The starting design is a nanobody modelled against a fimbrial protein from Pseudomonas, with CDR2, CDR3 and part of its framework lying across the target's strands and neighbouring loops.

Target sequence: MAFDAYIQIDSIPGEALDEKYSKWIEVLGYDFGVSQSTSATASSAGGATSGRTSVTHFTFTKYLDSASCKLMEASCTGQHLKAVKLALCRAGGDKLKYFEIILEEVIIAEYSQSVDTGVPVEVVQLNYGRIKTTYTQQRRHDGSGGGNIAGGWDRIGNRK

Starting nanobody: QVQLQESGGGLVQAGGSLRLSCAASGILLNNLAVAWYRQTPGKQRERIAIIKQLGGIKYVDSVKGRFTISRDDAKNTMYLQMNSLIPEDTAVYYCNLIDLRGLRVTQFWGRGTQVTVSS

Co-folded model of the target and the binder:
């Protein structure tokens, strides 16, 4: 299954031309994760106990575009961004949404650029205070009846 | 050692077709971004087609509808099918892999293959 990904940051437009994602940032790939510390000692009742939830930075890659200078500047200044939205769509003409990630209370923790003989490629790391995810299920033949399934984590409040 | 070997270039009449191949060794193509570039003398390399890491495909307007990028992960090979060729497609064609895994972006390039389209 093939996907396209786009990121919207209101103060930092990109160059996406797609009708649904006009002026979003075109994304080559992204990565994030959540982990739970555990203890597997005899002091647990025969097994591991849960500890504090930790999350990794949200990282994405992109080609150099009109967003690049503002992303670099925002990283240098520690600019606080209220929200960053990622849309993951099925590749193809209709760009049907598959998954959405909304990051809140965001700082650009790192901006880097790698230059070779082609178009420069960039890596951007985001630190965020809250993450919300939404999965959109699609029915096979009529394109209707899909539901949204949501989840989230508030790192500042250590709660869902 | 990562190596990329292009093949399939050559001389073709306008309106004709060619299929370029790029065989990779020392790295697996699966889950990488793969691209084709072309360059004419005195100009910068132009990215003409890409399969992005997530599988989305893009073409520049000048080749859209005529060229098709593809990959065969079992053969560790990527391809560019070029149809309806015109003299303006004459260039050296390069395959490019983009490894986006980890903290650094690493790119690999083939040696290039000449495509010449005669009128």
């Amino acid at each position: 299954m093939a996907f396209d990904a786009y990121i919207q940051i209101d103060s930092i437009p990109g160059e996406a031309l797609d009708e649904k994602y006009s002026k979003w940032i075109e994304v080559l790939g992204y990565d994030f994760g959540v982990s739970q510390s555990t203890s597997a000692t005899a002091s647990s009742a025969g097994g591991a106990t849960s500890g504090r939830t930790s999350v990794t930075h949200f990282t994405f890659t992109k080609y150099l575009d009109s967003a690049s200078c503002k992303l670099m500047e925002a990283s240098c200044t520690g600019q606080h961004l209220k929200a960053v939205k990622l849309a993951l769509c099925r590749a193809g003409g209709d760009k049907l949404k598959y998954f959405e990630i909304i990051l809140e209370e965001v700082i650009i923790a790192e901006y880097s650029q790698s230059v070779d003989t082609g178009v420069p490629v960039e890596v951007v790391q985001l630190n965020y205070g809250r993450i919300k995810t939404t999965y959109t299920q699609q029915r096979r033949h009529d394109g209707s009846g899909g539901g949204n399934i949501a989840g989230g984590w508030d790192r500042i409040g250590n709660r869902k | 050692q990562v190596q990329l070997q292009e093949s399939g270039g050559g001389l073709v009449q306008a309106g004709g077709s060619l299929r370029l191949s790029c065989a990779a060794s020392g790295i697996l193509l699966n889950n990488l971004a793969v691209a084709w570039y072309r360059q004419t003398p005195g100009k910068q390399r132009e990215r003409i087609a890409i399969i992005k890491q997530l599988g989305g495909i893009k073409y520049v307007d000048s080749v859209k509808g005529r060229f098709t990028i593809s990959r065969d992960d079992a053969k560790n090979t990527m391809y560019l099918q070029m149809n309806s060729l015109i003299p303006e497609d004459t260039a050296v064609y390069y395959c490019n892999l983009i490894d986006l895994r980890g903290l650094r972006v690493t790119q690999f390039w083939g040696r290039g293959t000449q495509v010449t389209v005669s009128s």

Numbering runs sequentially along each chain, without an antibody scheme. Every structure and verdict here comes from computation, and none has been checked by experiment.

In the binder's CDR2, L54 and G56 form backbone hydrogen bonds with target F3, while K52 and K58 make salt bridges to target D4 and E26. Binder R47, I50 and I98 gather around target Y63. From CDR3, L100 rests on target L28 and T61, and V105 on target S114 and V121. Framework residues Y37, R45 and W109 hydrogen-bond to the target loop running from D116 to V119. Each round edits the incumbent, the best design so far.

What does G55T do in CDR2?

The variant is predicted to bind far worse. Binder G55 only grazes target A2 and F3, yet with threonine there the nanobody cannot be placed reliably. Glycine allows backbone angles that a beta-branched residue resists, so the edit may distort the turn between the two residues that hydrogen-bond to target F3.

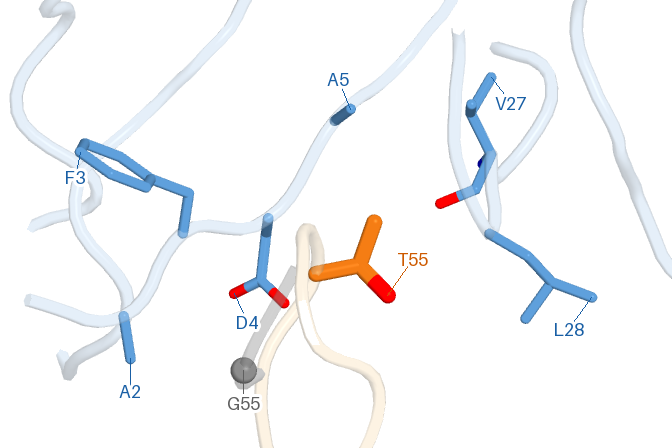
G55T laid onto the earlier pose near target A2 and F3, with the old side chain gray, the new one orange and target residues blue. The close-ups each come from a single predicted structure, whose polar contacts are dashed; some don't hold up in repeat predictions, and the text doesn't count them.

How does L54V in CDR2 fare alongside L100F in CDR3?

Predicted binding is much weaker. In the incumbent, L54 lies against target F3, G29 and Y30, and L100 against target L28 and T61; the variant has no dependable position. Valine shortens one side chain's reach and phenylalanine enlarges the other, but this round cannot separate their effects.

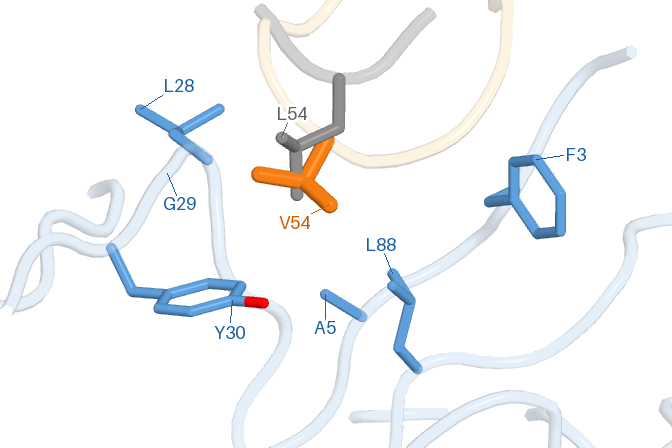
L54V beside target F3, G29 and Y30.

What about I50W with Q53L, both in CDR2?

The pair makes a far poorer predicted binder. Binder I50 originally leans on target Y63 and Q53 brushes target L28 and G29, while the new contacts are too uncertain to describe. Tryptophan could crowd the tyrosine, or losing glutamine's polar amide could unsettle the loop.

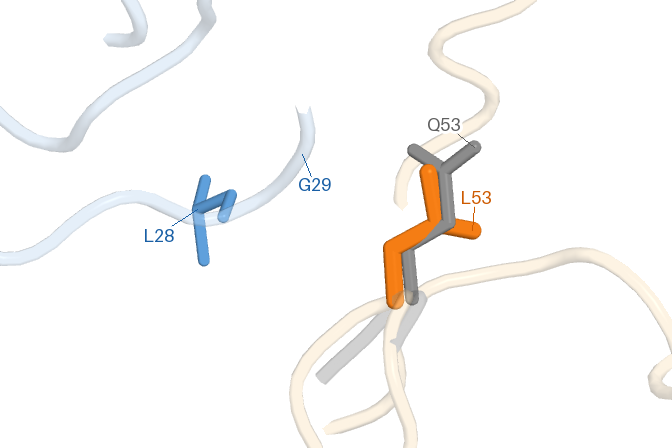
Q53L next to target L28 and G29.

What happens with G56S in CDR2?

It is predicted to bind far worse. Binder G56 makes a backbone hydrogen bond to target F3, and with serine no trustworthy arrangement emerges. Serine has the same backbone bonding groups, so the likely trouble is lack of room or a change in the turn's shape.

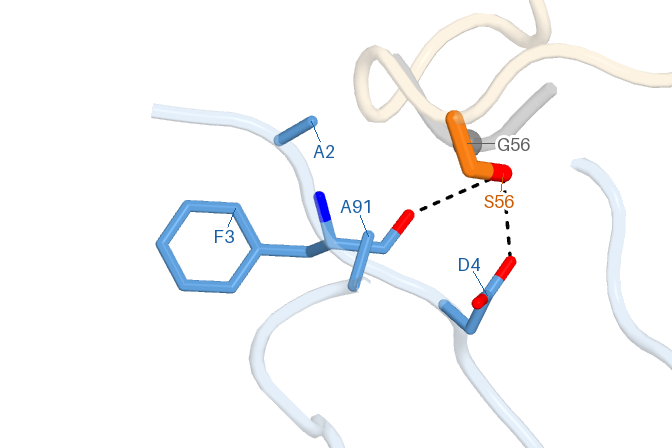
G56S with target A2, F3, D4 and A91.

And if L54V is combined with G56A?

Predicted binding is again much weaker. Both original residues bond to the backbone of target F3, and their replacements cannot be located with confidence. Neither edit is isolated, though a shorter hydrophobic side chain and an added methyl in the turn could each disturb the fit.

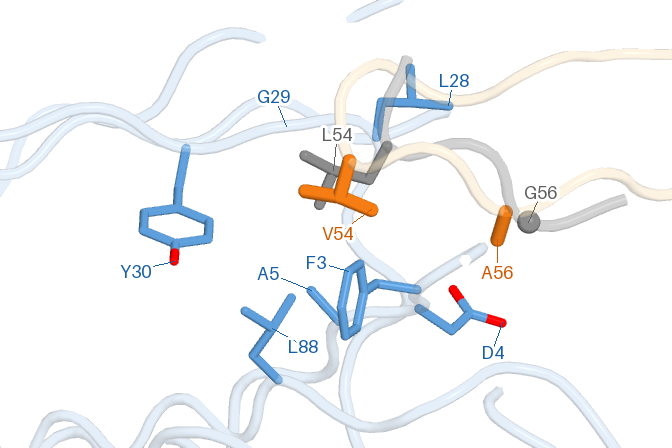
L54V and G56A near target F3, D4 and Y30.

How does G56N compare with the incumbent?

It is a far poorer predicted binder. The pose in which the glycine bonds to target F3 gives way to an uncertain one. Asparagine often substitutes for glycine in unusual turns, so this result hints that space matters here as well as backbone angles.

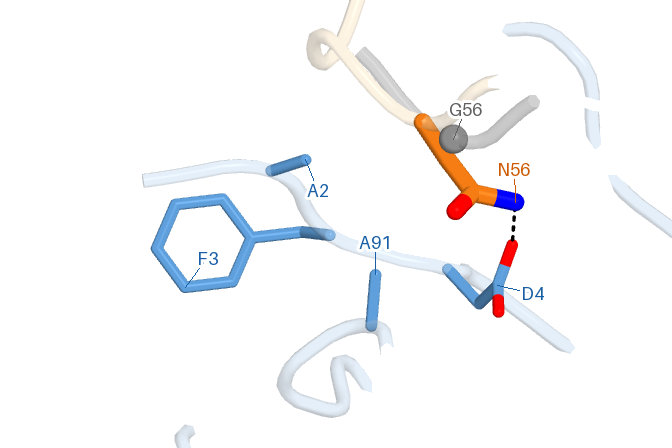
G56N alongside target F3, D4 and A91.

What comes of L100M in CDR3?

Predicted binding is about the same, and the incumbent keeps its leucine. Methionine covers target L28 and T61 just as leucine does, suggesting that this patch accepts either medium-sized hydrophobic side chain.

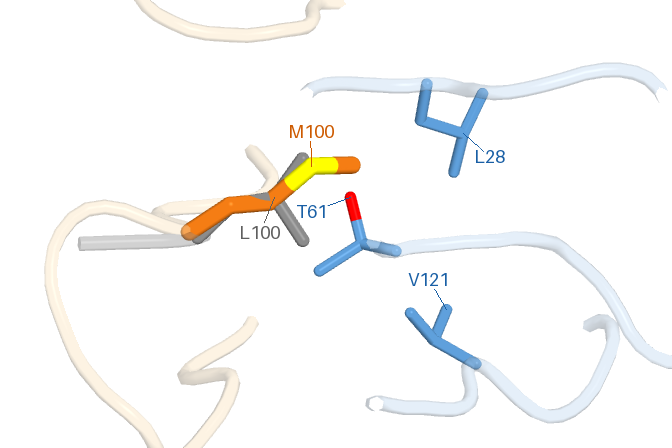
L100M with target L28, T61 and V121.

What is the effect of V105Y, further along CDR3?

The variant is predicted to bind worse. Valine sits against target S114 and V121, whereas the tyrosine version finds no convincing placement. A large ring may be awkward to seat against these strands without shifting CDR3.

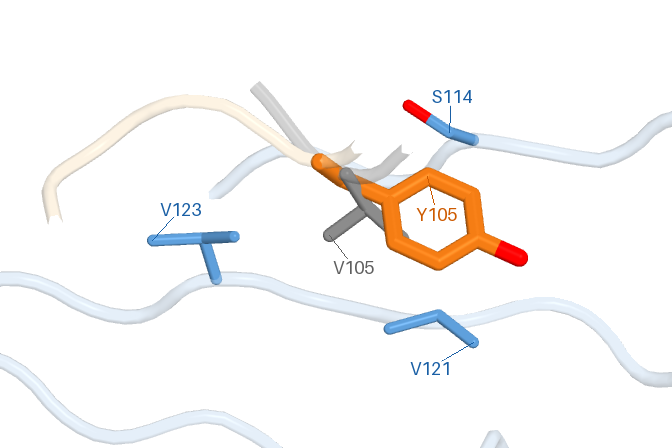
V105Y near target S114, V121 and V123.

Back in CDR2, how does G56V do?

Predicted binding is far weaker. The complex becomes too uncertain to tell whether the backbone bond to target F3 survives. Valine branches close to the backbone, which probably suits this glycine site poorly.

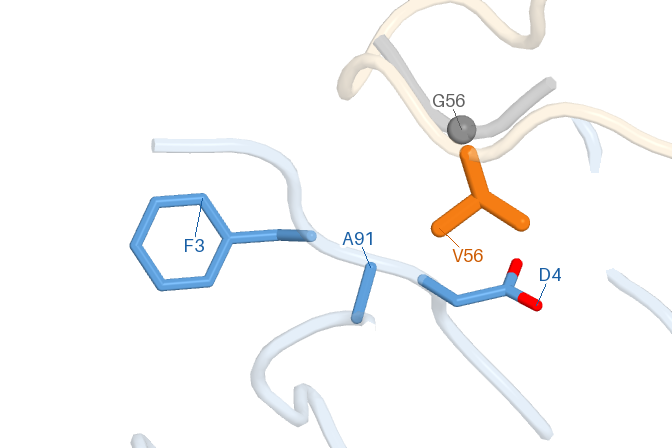
G56V beside target F3, D4 and A91.

What does an aromatic ring do there, in G56F?

This design, too, is predicted to bind much worse. No credible new contact replaces glycine's bond to target F3, since the pose is unresolved. With small, polar, branched and aromatic replacements all faring badly, the position appears to need glycine itself. The starting design remains the incumbent.

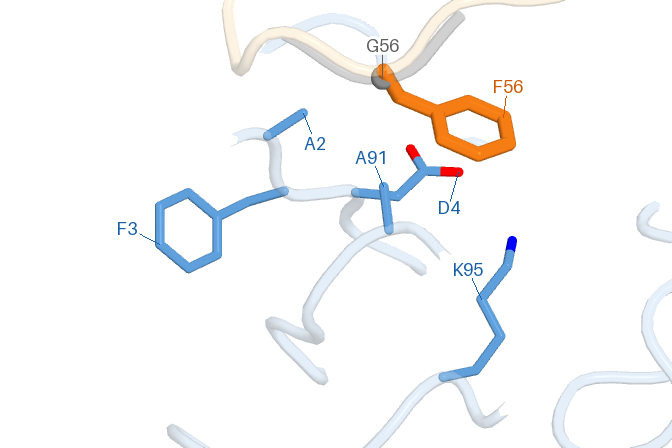
G56F among target F3, D4, A91 and K95.

What follows from L28S and L32A in the binder's CDR1?

The result is a better predicted binder, and both edits enter the incumbent. Neither position has a lasting contact with the target, before or after. Elsewhere, binder Q53 gains a backbone hydrogen bond with target L28 and settles against target G29, while binder I98 reaches target V121. Trimming the leucines may let neighbouring loops sit closer, but the contacts do not show how, or which edit matters.

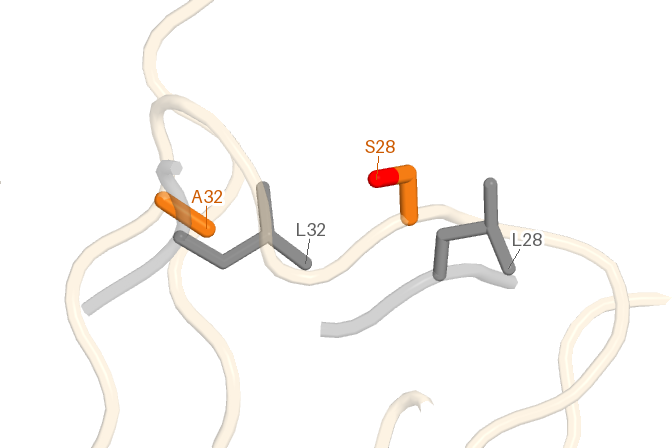
The binder's L28S and L32A, with no target residue near enough to draw.

How do V105F and Q107M fare together in CDR3?

They are predicted to bind worse than the new incumbent, and are dropped. Binder V105 now touches target V121 and V123, and phenylalanine adds target S114. Methionine rests on target V121, which Q107 only skims. However, binder I98 loses its own contact with V121, so the new side chains may displace existing packing. Neither edit can be blamed alone.

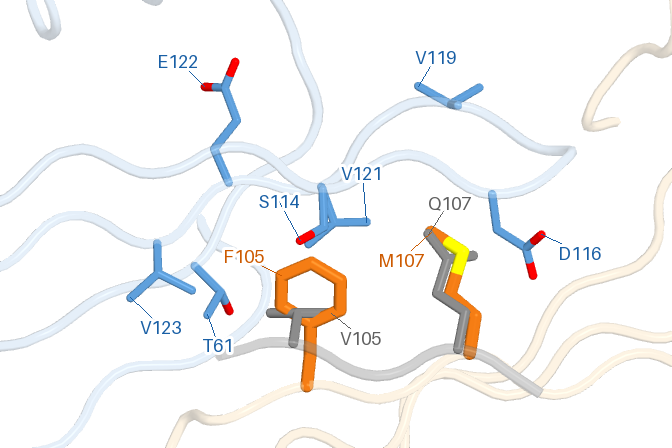
V105F and Q107M with target S114, V121 and V123.

What does L54F do in CDR2?

Predicted binding is stronger, and the edit is carried forward. Phenylalanine keeps leucine's backbone bond to target F3 and its packing against target F3 and Y30, and extends to target L88. The ring plausibly fills this hydrophobic, partly aromatic patch more completely. Binder Q53 also gains a hydrogen bond to the backbone of target Y30, and binder V105 picks up target S114 and E122.

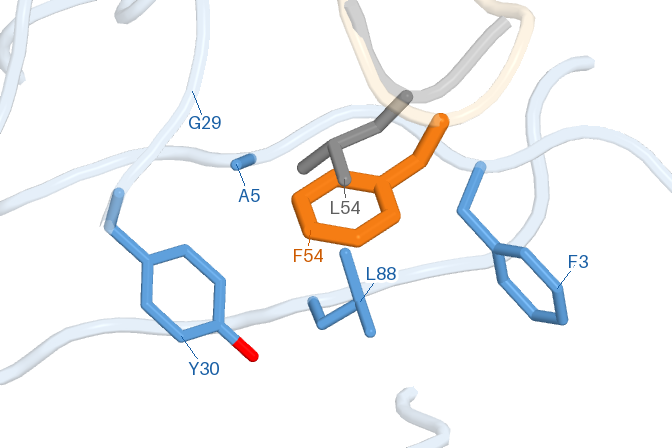
L54F among target F3, Y30 and L88.

What about L103S in CDR3?

Predicted binding is essentially unchanged, so the incumbent stands. Leucine lies against target H57 and Q125, while serine makes only glancing contact with target E110, S112, V123 and Q125. Binder V105 meanwhile gains target Q113. Either the leucine contributes little, or that adjustment offsets its loss.

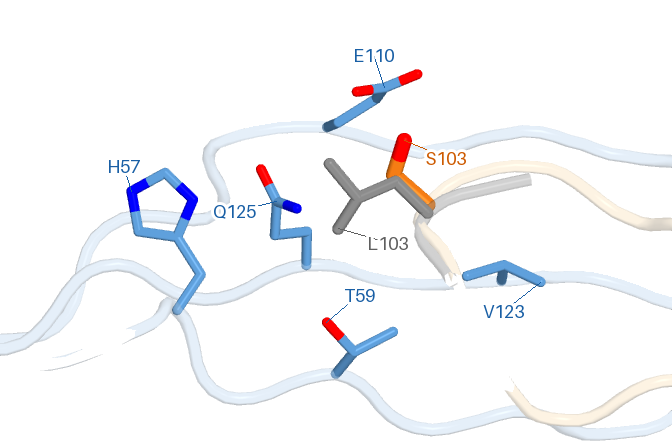
L103S near target H57, E110 and Q125.

What happens when D99R reverses a charge in CDR3?

The variant is a poorer predicted binder and is set aside. Neither side chain engages the target steadily, but neighbouring binder L100 leaves target L28 and meets target Y30, D31 and T59. Framework Y37 also loses its packing on target G118 and its hydrogen bond to the backbone of target V119. The aspartate may therefore help hold CDR3 in a shape that seats the whole nanobody.

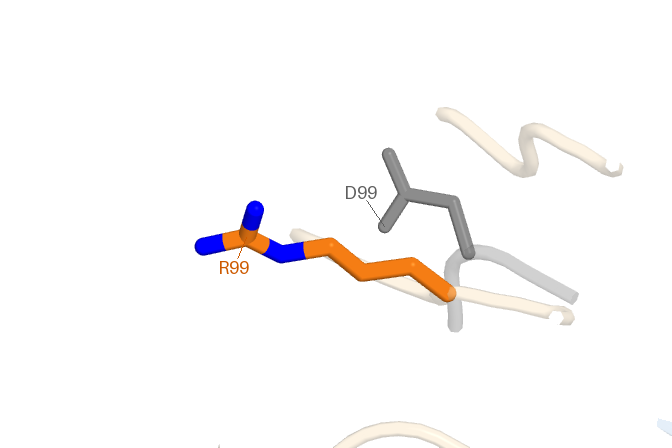
D99R, with no target residue within drawing distance.

How does V34I in CDR1 turn out?

It is predicted to bind about as well as the incumbent, which retains valine. Neither residue keeps a contact with the target, and the extra carbon seems to be accommodated within the nanobody.

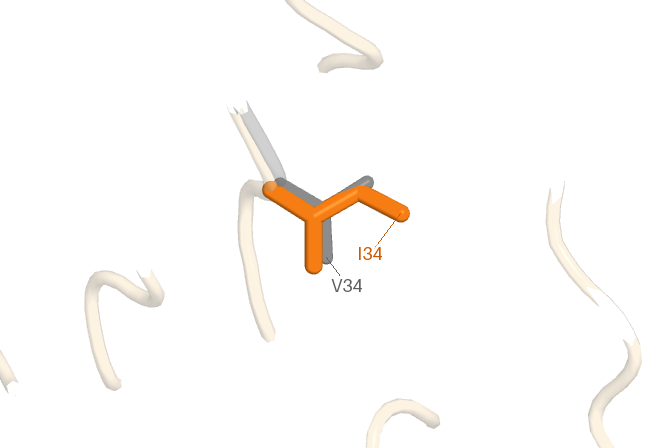
V34I, with no target residue close enough to appear.

Which design comes out best overall?

It carries L28S, L32A and L54F, and is predicted to bind far better than the start, although confidence in its modelled interface is only moderate.

Final nanobody: QVQLQESGGGLVQAGGSLRLSCAASGISLNNAAVAWYRQTPGKQRERIAIIKQFGGIKYVDSVKGRFTISRDDAKNTMYLQMNSLIPEDTAVYYCNLIDLRGLRVTQFWGRGTQVTVSS

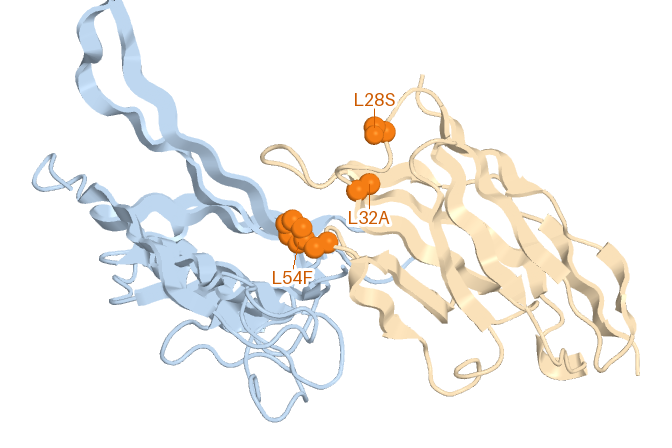
The final complex, with the target pale blue, the binder pale orange and side chains that differ from the start as orange spheres.

What does this target want from a binder?

The predictions favor a CDR2 that bonds to the target's backbone, through binder positions 54 and 56 to target F3 and through Q53 to target L28 and Y30. They prefer phenylalanine at 54, reaching target L88, and glycine at 55 and 56. Smaller residues at binder 28 and 32 help as a pair, apparently indirectly.

In CDR3 they favor moderate hydrophobic side chains: leucine or methionine at 100, valine at 105, and I98 in contact with target Y63 and V121. Position 103 also tolerates serine. The best model retains the salt bridges from binder K52 and K58, and the hold of framework Y37, R45 and W109 on the target's D116 to V119 loop, though no round edits those residues.

The predictions argue against replacing either of those CDR2 glycines, putting a large ring at 105, or introducing arginine at 99. Designs containing L54V, L100F, I50W, Q53L or Q107M also fare poorly, but those edits appear only in pairs, so their individual costs remain unknown.